# Editing a minibinder against an actinomycete heme-binding protein

The starting design was a 69-residue minibinder that laid two helices across a heme-binding protein from Actinomycetes. All structures and effects on binding were computed with a model, and none was measured.

Target sequence: MSTLNLETTARIVAAGREAATGIGVAMSIAIVDPAGNLVEFQRMDGAWLGSVDIAQRKARTSALFPMPSSVLGEMSQPGGPIYGIETSNGGLVSFGGGFPLAAADGTVIGAVGVSGGLVEQDVAVAEAVVKAV

Starting design: HLTEEERREREAEVRFYRRLLKNLPLGFFNLLQFMKDNGYSDDDIEKVTKYIEKYFKKLEKKEEKVLSQ

Here is the predicted structure of the unmutated complex.
Amino acid sequence: MSTLNLETTARIVAAGREAATGIGVAMSIAIVDPAGNLVEFQRMDGAWLGSVDIAQRKARTSALFPMPSSVLGEMSQPGGPIYGIETSNGGLVSFGGGFPLAAADGTVIGAVGVSGGLVEQDVAVAEAVVKAV
Amino acid sequence: HLTEEERREREAEVRFYRRLLKNLPLGFFNLLQFMKDNGYSDDDIEKVTKYIEKYFKKLEKKEEKVLSQ
Repeated sequence: MSTLNLETTARIVAAGREAATGIGVAMSIAIVDPAGNLVEFQRMDGAWLGSVDIAQRKARTSALFPMPSSVLGEMSQPGGPIYGIETSNGGLVSFGGGFPLAAADGTVIGAVGVSGGLVEQDVAVAEAVVKAV
Repeated sequence: HLTEEERREREAEVRFYRRLLKNLPLGFFNLLQFMKDNGYSDDDIEKVTKYIEKYFKKLEKKEEKVLSQ
């Protein structure tokens, strides 16, 4: 059985909050299922307003392809071969901070998206979420 | 000698790269198929293919580095 459940979702989001607290940045953390439907969302106190939608769209990016959100973004830069792909799927965010969540066998069971700090901070927090699975 | 916490962190990091390497081919195949079906040029498809190969090799190197520690 390769689906996220409430217990797992709660644990991995807590790992993300701990990482964000450790670097002193308030984050929005979103978890989606493989189809990109929202499963869990937490906004840490003080996370800026724009992070709410951005975290969710990073998670959708990472579920729907699937791939890390920054990987898509690197190929979609101006002049790149898939420039503009972010307008698909109702709108995607392709900055770093999104990753697929996978079971031990590599099956994608969902994705995480994190926003609230510098892109590298978002990535570090998102990686903490993934490593907790 | 690693502490117990350090061992757990190393295992989690190896697991991170292994799972990512296992699921990336699906995302890349989906993207390449989308490009072929929607009239992207052979040149653009080749650019994406080369990026995919480079990224996959980079992740393999990162996994190897963690395992060698």

On the binder's first helix, F16 sat against target F99, E127, V130 and K131, while L20, L24, F28 and L31 covered a nonpolar stretch around target M67. Binder Y40, in the connecting loop, touched target I82. The second helix ran back over target P81, M75 and V71.

Each round edited the reference, meaning the best design so far.

## Round 1: L20W+N23G+Y55L

L20W+N23G+Y55L gave a large predicted loss. The original side chains had touched target P68, V108 and V71, respectively, and the variant could not be placed reliably. Crowding by tryptophan or a helix loosened by glycine may have contributed.

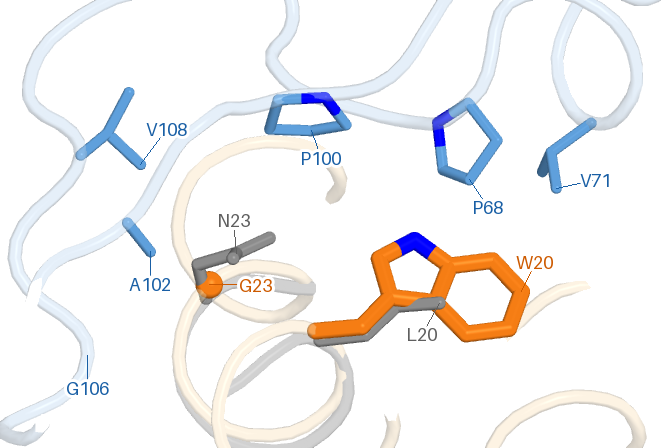
N23G and L20W near target P68, P100 and V108, with old side chains gray, new ones orange and target residues blue. In every panel, a dashed line is a polar contact in that particular model; only those that persist from model to model count as bonds in the text.

## Round 2: N23V

N23V was predicted to be helpful and was carried forward. Asparagine at this first-helix position had reached only target V108, whereas valine also met P66, P100 and G106. Binder L20 gained contact with target P100 too. A compact nonpolar side chain probably suited this proline-lined patch better than an amide.

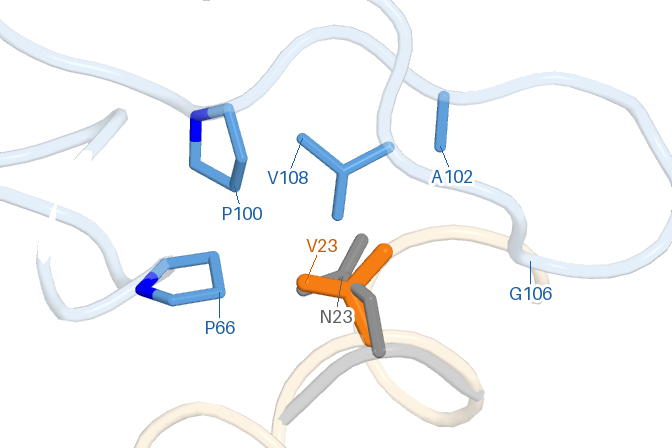
N23V among target P66, P100, G106 and V108.

## Round 3: R19W

R19W was far inferior to the reference by the score. Arginine had hydrogen-bonded to the backbone of target A102; tryptophan instead lay against target P100, L101, A102 and V130. Binder A12 and R15 lost target K131, and binder L20 lost target P100, suggesting that the bulky ring displaced the first helix.

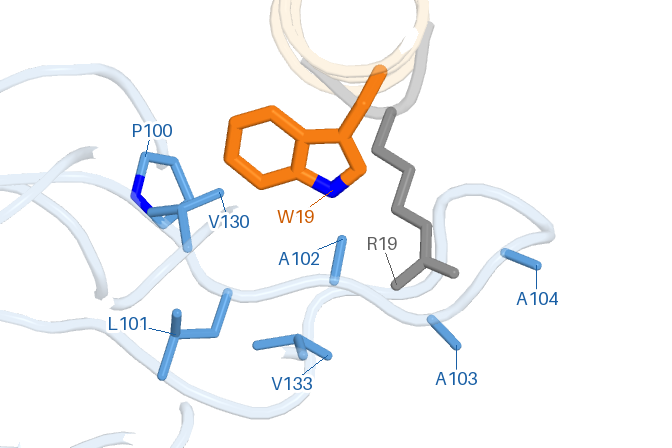
R19W beside target P100, L101, A102 and V130.

## Round 4: V23R+L26D+K47Y

The predicted effect of V23R+L26D+K47Y was strongly negative. Binder V23 and L26 had shared target P66, and binder K47 had rested on target P81. No dependable arrangement emerged afterward, possibly because the new charges faced a largely nonpolar patch.

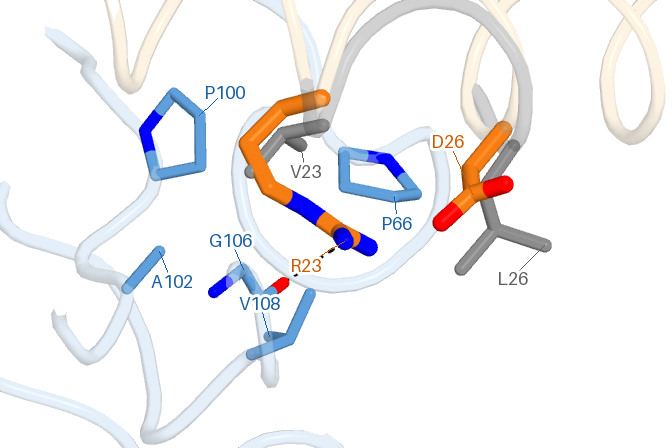
V23R and L26D near target P66, P100 and V108.

## Round 5: K47R+Y51A

K47R+Y51A was predicted to be neutral, so the reference stood. On the second helix, arginine kept target P81, added G80 and hydrogen-bonded to the G79 backbone. Alanine retained target M75 but gave up tyrosine's contacts with V71 and E74. A gain and a loss may have cancelled.

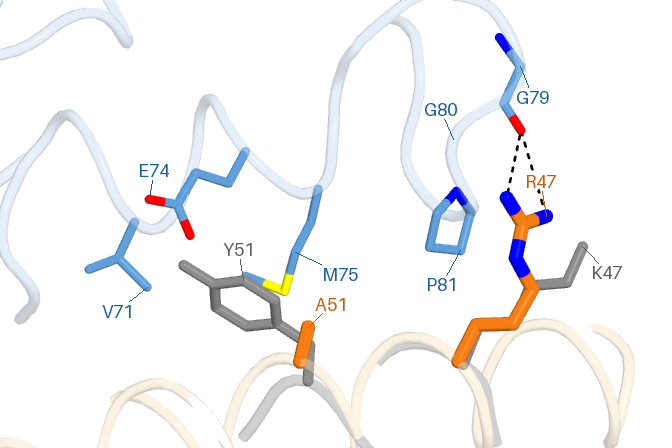
Y51A and K47R with target E74, M75, G79 and P81.

## Round 6: E13L+V23I+Y55F

E13L+V23I+Y55F was expected to hurt binding. Leucine only grazed target K131, where glutamate had packed; isoleucine exchanged target G106 for A102; and phenylalanine kept target V71. Binder E9 gained a salt bridge to target K131, but binder F16 lost target E127 and K131, which may have mattered more.

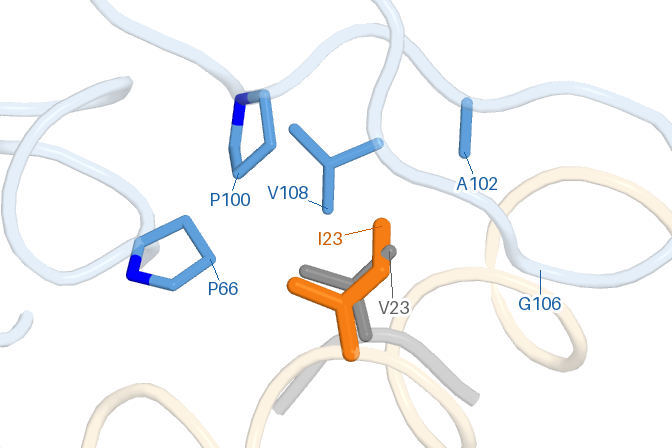
V23I among target P66, P100, A102 and V108.

## Round 7: F16G

A predicted loss followed from F16G. Glycine kept none of the ring's packing against target F99, E127, V130 and K131, and binder R15 lost its hydrogen bond to the target backbone. A new salt bridge from binder E9 to target K131 apparently could not replace that buried surface.

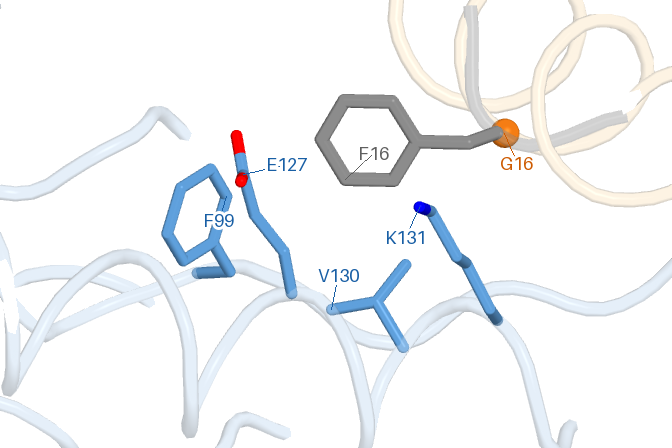
F16G facing target F99, E127, V130 and K131.

## Round 8: F16Y+L24M+F34N

F16Y+L24M+F34N was predicted to be very harmful. Tyrosine added a hydrogen bond to target E127, and methionine extended from target M67 to P68 and V71. However, asparagine abandoned target I85, and binder F28 lost target M67 and V71. The lost nonpolar packing may have outweighed the additions, though no edit was isolated.

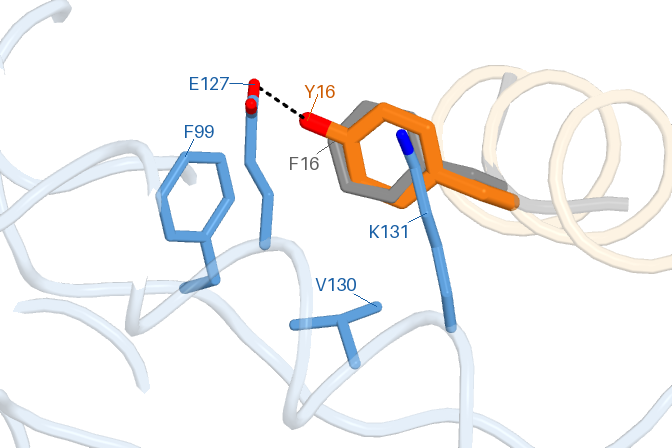
F16Y beside target F99, E127, V130 and K131.

## Round 9: G27I+F34W+V48L

By the score, G27I+F34W+V48L was far inferior. Binder G27 had skimmed target F65, P66 and M67, while the other two positions touched target I85, M75 and P81. The variant's placement was uncertain, but isoleucine may have lacked room where glycine let the first helix approach closely.

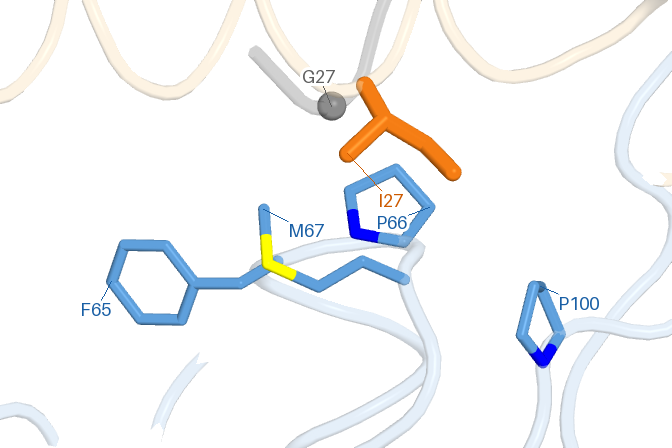
G27I against target F65, P66 and M67.

## Round 10: R19M+Y40R+K47R

R19M+Y40R+K47R brought a predicted gain and became the reference. Methionine gave up the hydrogen bond to target A102 but packed against that residue and P100. In the binder's loop, R40 kept tyrosine's contact with target I82 and added hydrogen bonds to the backbone of target P81 and Y83. Binder R47 again bonded to target G79. Arginine plausibly suited the exposed carbonyls of this target loop, although the credit could not be divided among the edits.

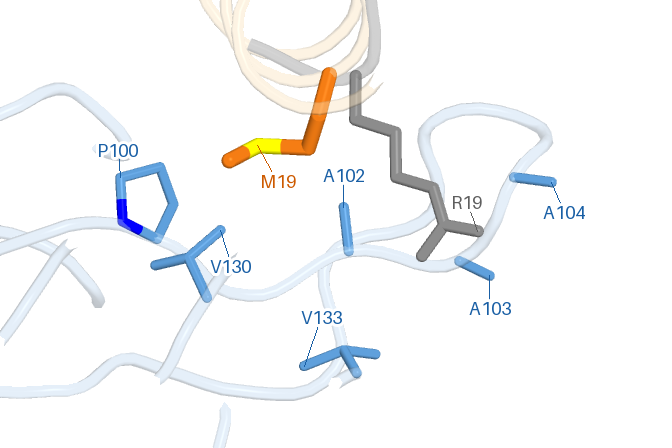
R19M near target P100, A102, A103 and A104.

## Round 11: E13D+L31Y

E13D+L31Y was expected to hurt considerably. Binder E13 had only brushed target K131, but binder L31 had nestled among target F65, L72, M75 and I82. The model found no convincing complex. Tyrosine may have been too large and polar for that pocket, and aspartate generally favors helices less than glutamate.

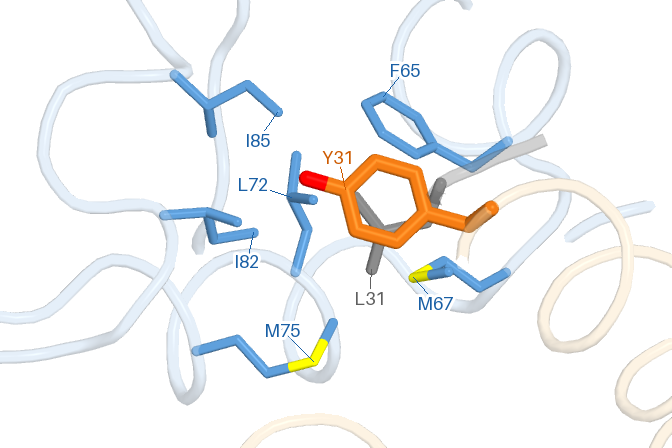
L31Y among target F65, L72, M75 and I82.

## Round 12: E13Q+F16Y+G27L

For E13Q+F16Y+G27L, the predicted loss was large. With no reliable placement, the fate of the contacts around target F99 and K131 was unknown. As in round 9, a larger residue had replaced binder G27, consistent with crowding near target P66, but F16Y had also appeared in an earlier loss.

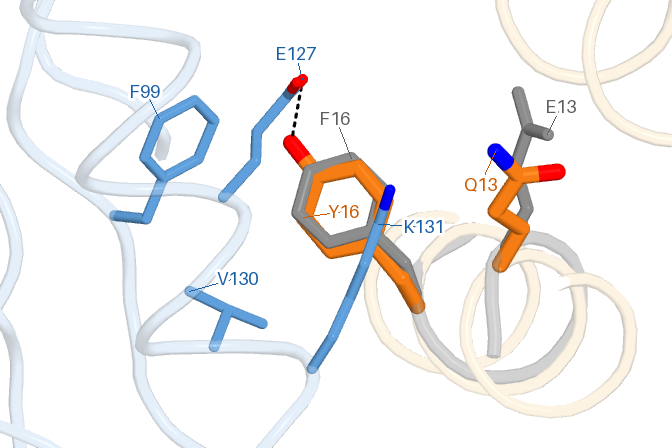
F16Y and E13Q near target F99, E127 and K131.

## Round 13: F16L+L20A+Y55V

F16L+L20A+Y55V had a negative predicted effect. Leucine retained phenylalanine's partners, alanine traded target P68 and P100 for F99, and valine held target V71 but lost P68. Every edited side chain shrank, probably leaving the nonpolar surface less well covered.

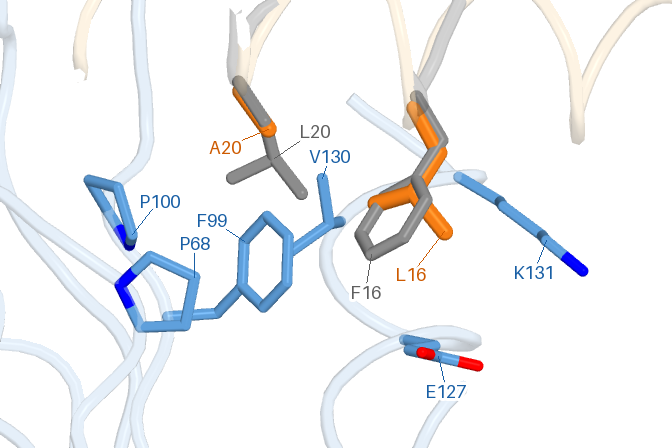
F16L and L20A with target P68, F99, P100 and V130.

## Round 14: V48Y

V48Y alone was predicted to be very harmful. Like valine, tyrosine touched target M75 and P81 from the second helix, but binder L31 lost target M75 and binder R47 lost target G80. The ring may have wedged the surfaces apart, although these modest changes hardly explained so large an effect.

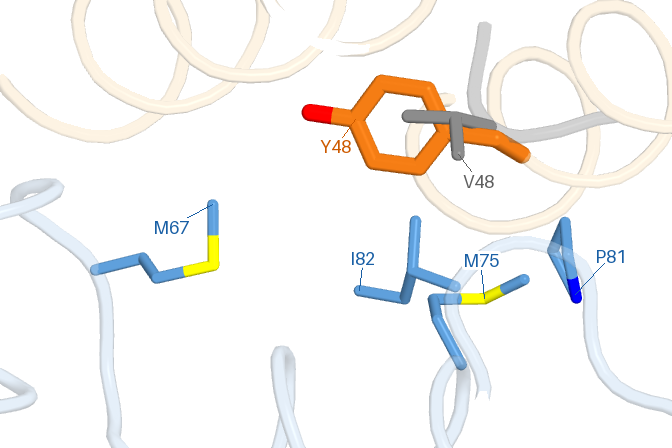
V48Y beside target M75, P81 and I82.

## Round 15: L26Q+F34W

L26Q+F34W was superior by the score, and both edits were kept. Glutamine preserved leucine's contact with target P66. Late in the first helix, tryptophan retained target F65 and I85 and exchanged S88 for I82, while binder N30 gained packing against target F65. The broader ring may have covered this hydrophobic patch better. Its success in this pair suggested that F34W alone did not explain round 9.

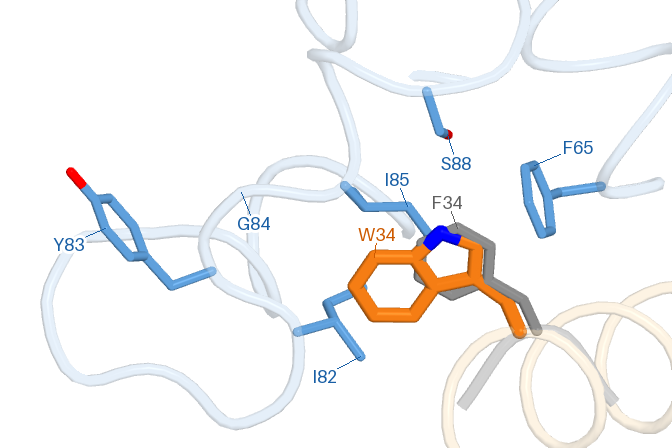
F34W among target F65, I82, I85 and S88.

## Round 16: T3S+K22A

T3S+K22A was predicted to be harmless but offered no advantage, and it was not kept. Binder position 3 had no lasting target contact in either form. Alanine lost lysine's hydrogen bond to the backbone of target A104 and scarcely reached G106, suggesting that these interactions were dispensable.

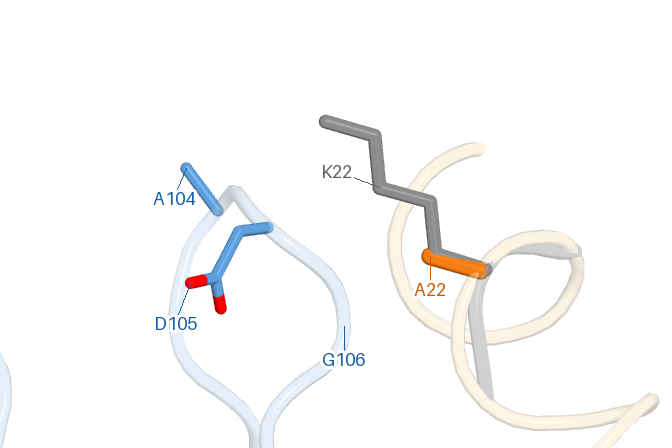
K22A near target A104, D105 and G106.

## Round 17: E13S+L59F

E13S+L59F left predicted binding about the same, and the reference was retained. Serine hydrogen-bonded to target K131, where glutamate had packed, and phenylalanine made a new contact with target P68. Salt bridges formed to target E74 and K131, but binder I52 and Y55 lost target M75 and P68, respectively, perhaps balancing the gains.

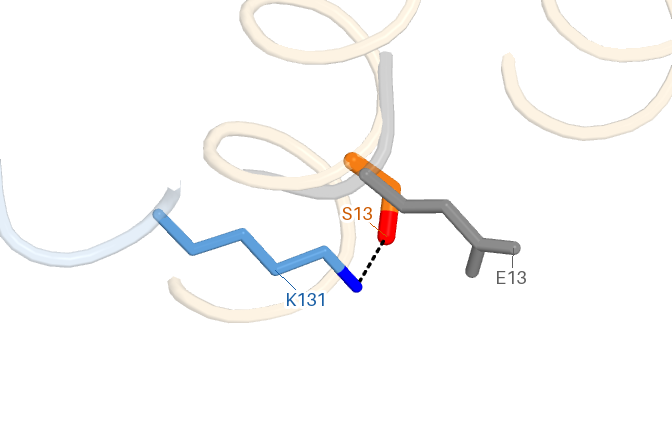
E13S beside target K131.

## Round 18: V23N+R40Y+R47K

V23N+R40Y+R47K, which restored three starting residues, produced a large predicted loss. Asparagine bonded to the backbone of target G106 but lost P66 and P100. The arginines' hydrogen bonds to target G79, P81 and Y83 also disappeared. The result agreed with rounds 2 and 10 without separating the contributions.

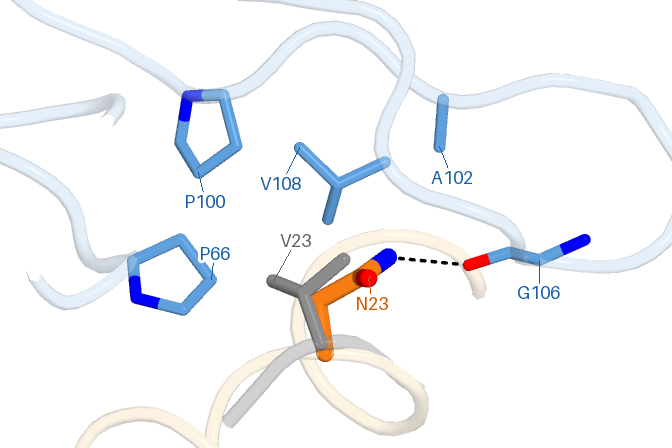
V23N among target P66, P100, G106 and V108.

## The final design

The best design came from round 15. It carried R19M+N23V+L26Q+F34W+Y40R+K47R, had a confidently modelled interface and was far superior to the start by the score.

Final design: HLTEEERREREAEVRFYRMLLKVLPQGFFNLLQWMKDNGRSDDDIERVTKYIEKYFKKLEKKEEKVLSQ

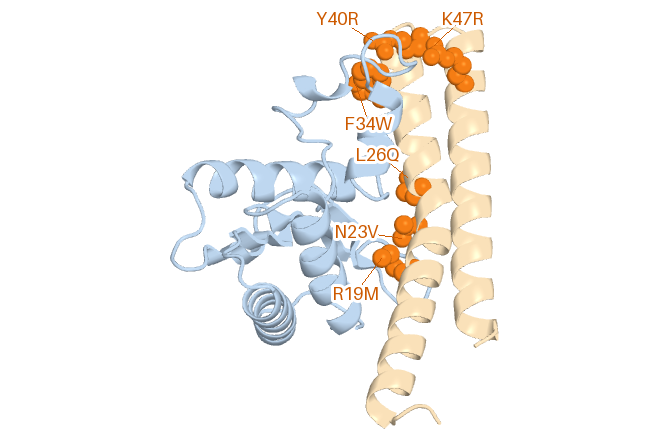
The final complex, with the target pale blue, the binder pale orange and side chains that differ from the start as orange spheres.

## What the predictions favor

The predictions favored closely fitted nonpolar packing along the binder's first helix. Single edits gave the clearest evidence, supporting phenylalanine at position 16, against target F99 and V130, and valine at 23, among target P66, P100 and V108. Combined edits suggested keeping leucine at 20 and 31 and glycine at 27, with methionine at 19 and tryptophan at 34. They also supported arginines at binder positions 40 and 47, donating hydrogen bonds to the backbone of the target loop from G79 to Y83.

The predictions argued against tryptophan at binder position 19 and against tyrosine in place of the compact valine at 48. Less directly, they disfavored bulk at 27, charge at 23, tyrosine at 31 and a small polar residue at 34. Extra hydrogen bonds or salt bridges generally brought no predicted benefit when nonpolar packing was lost alongside them.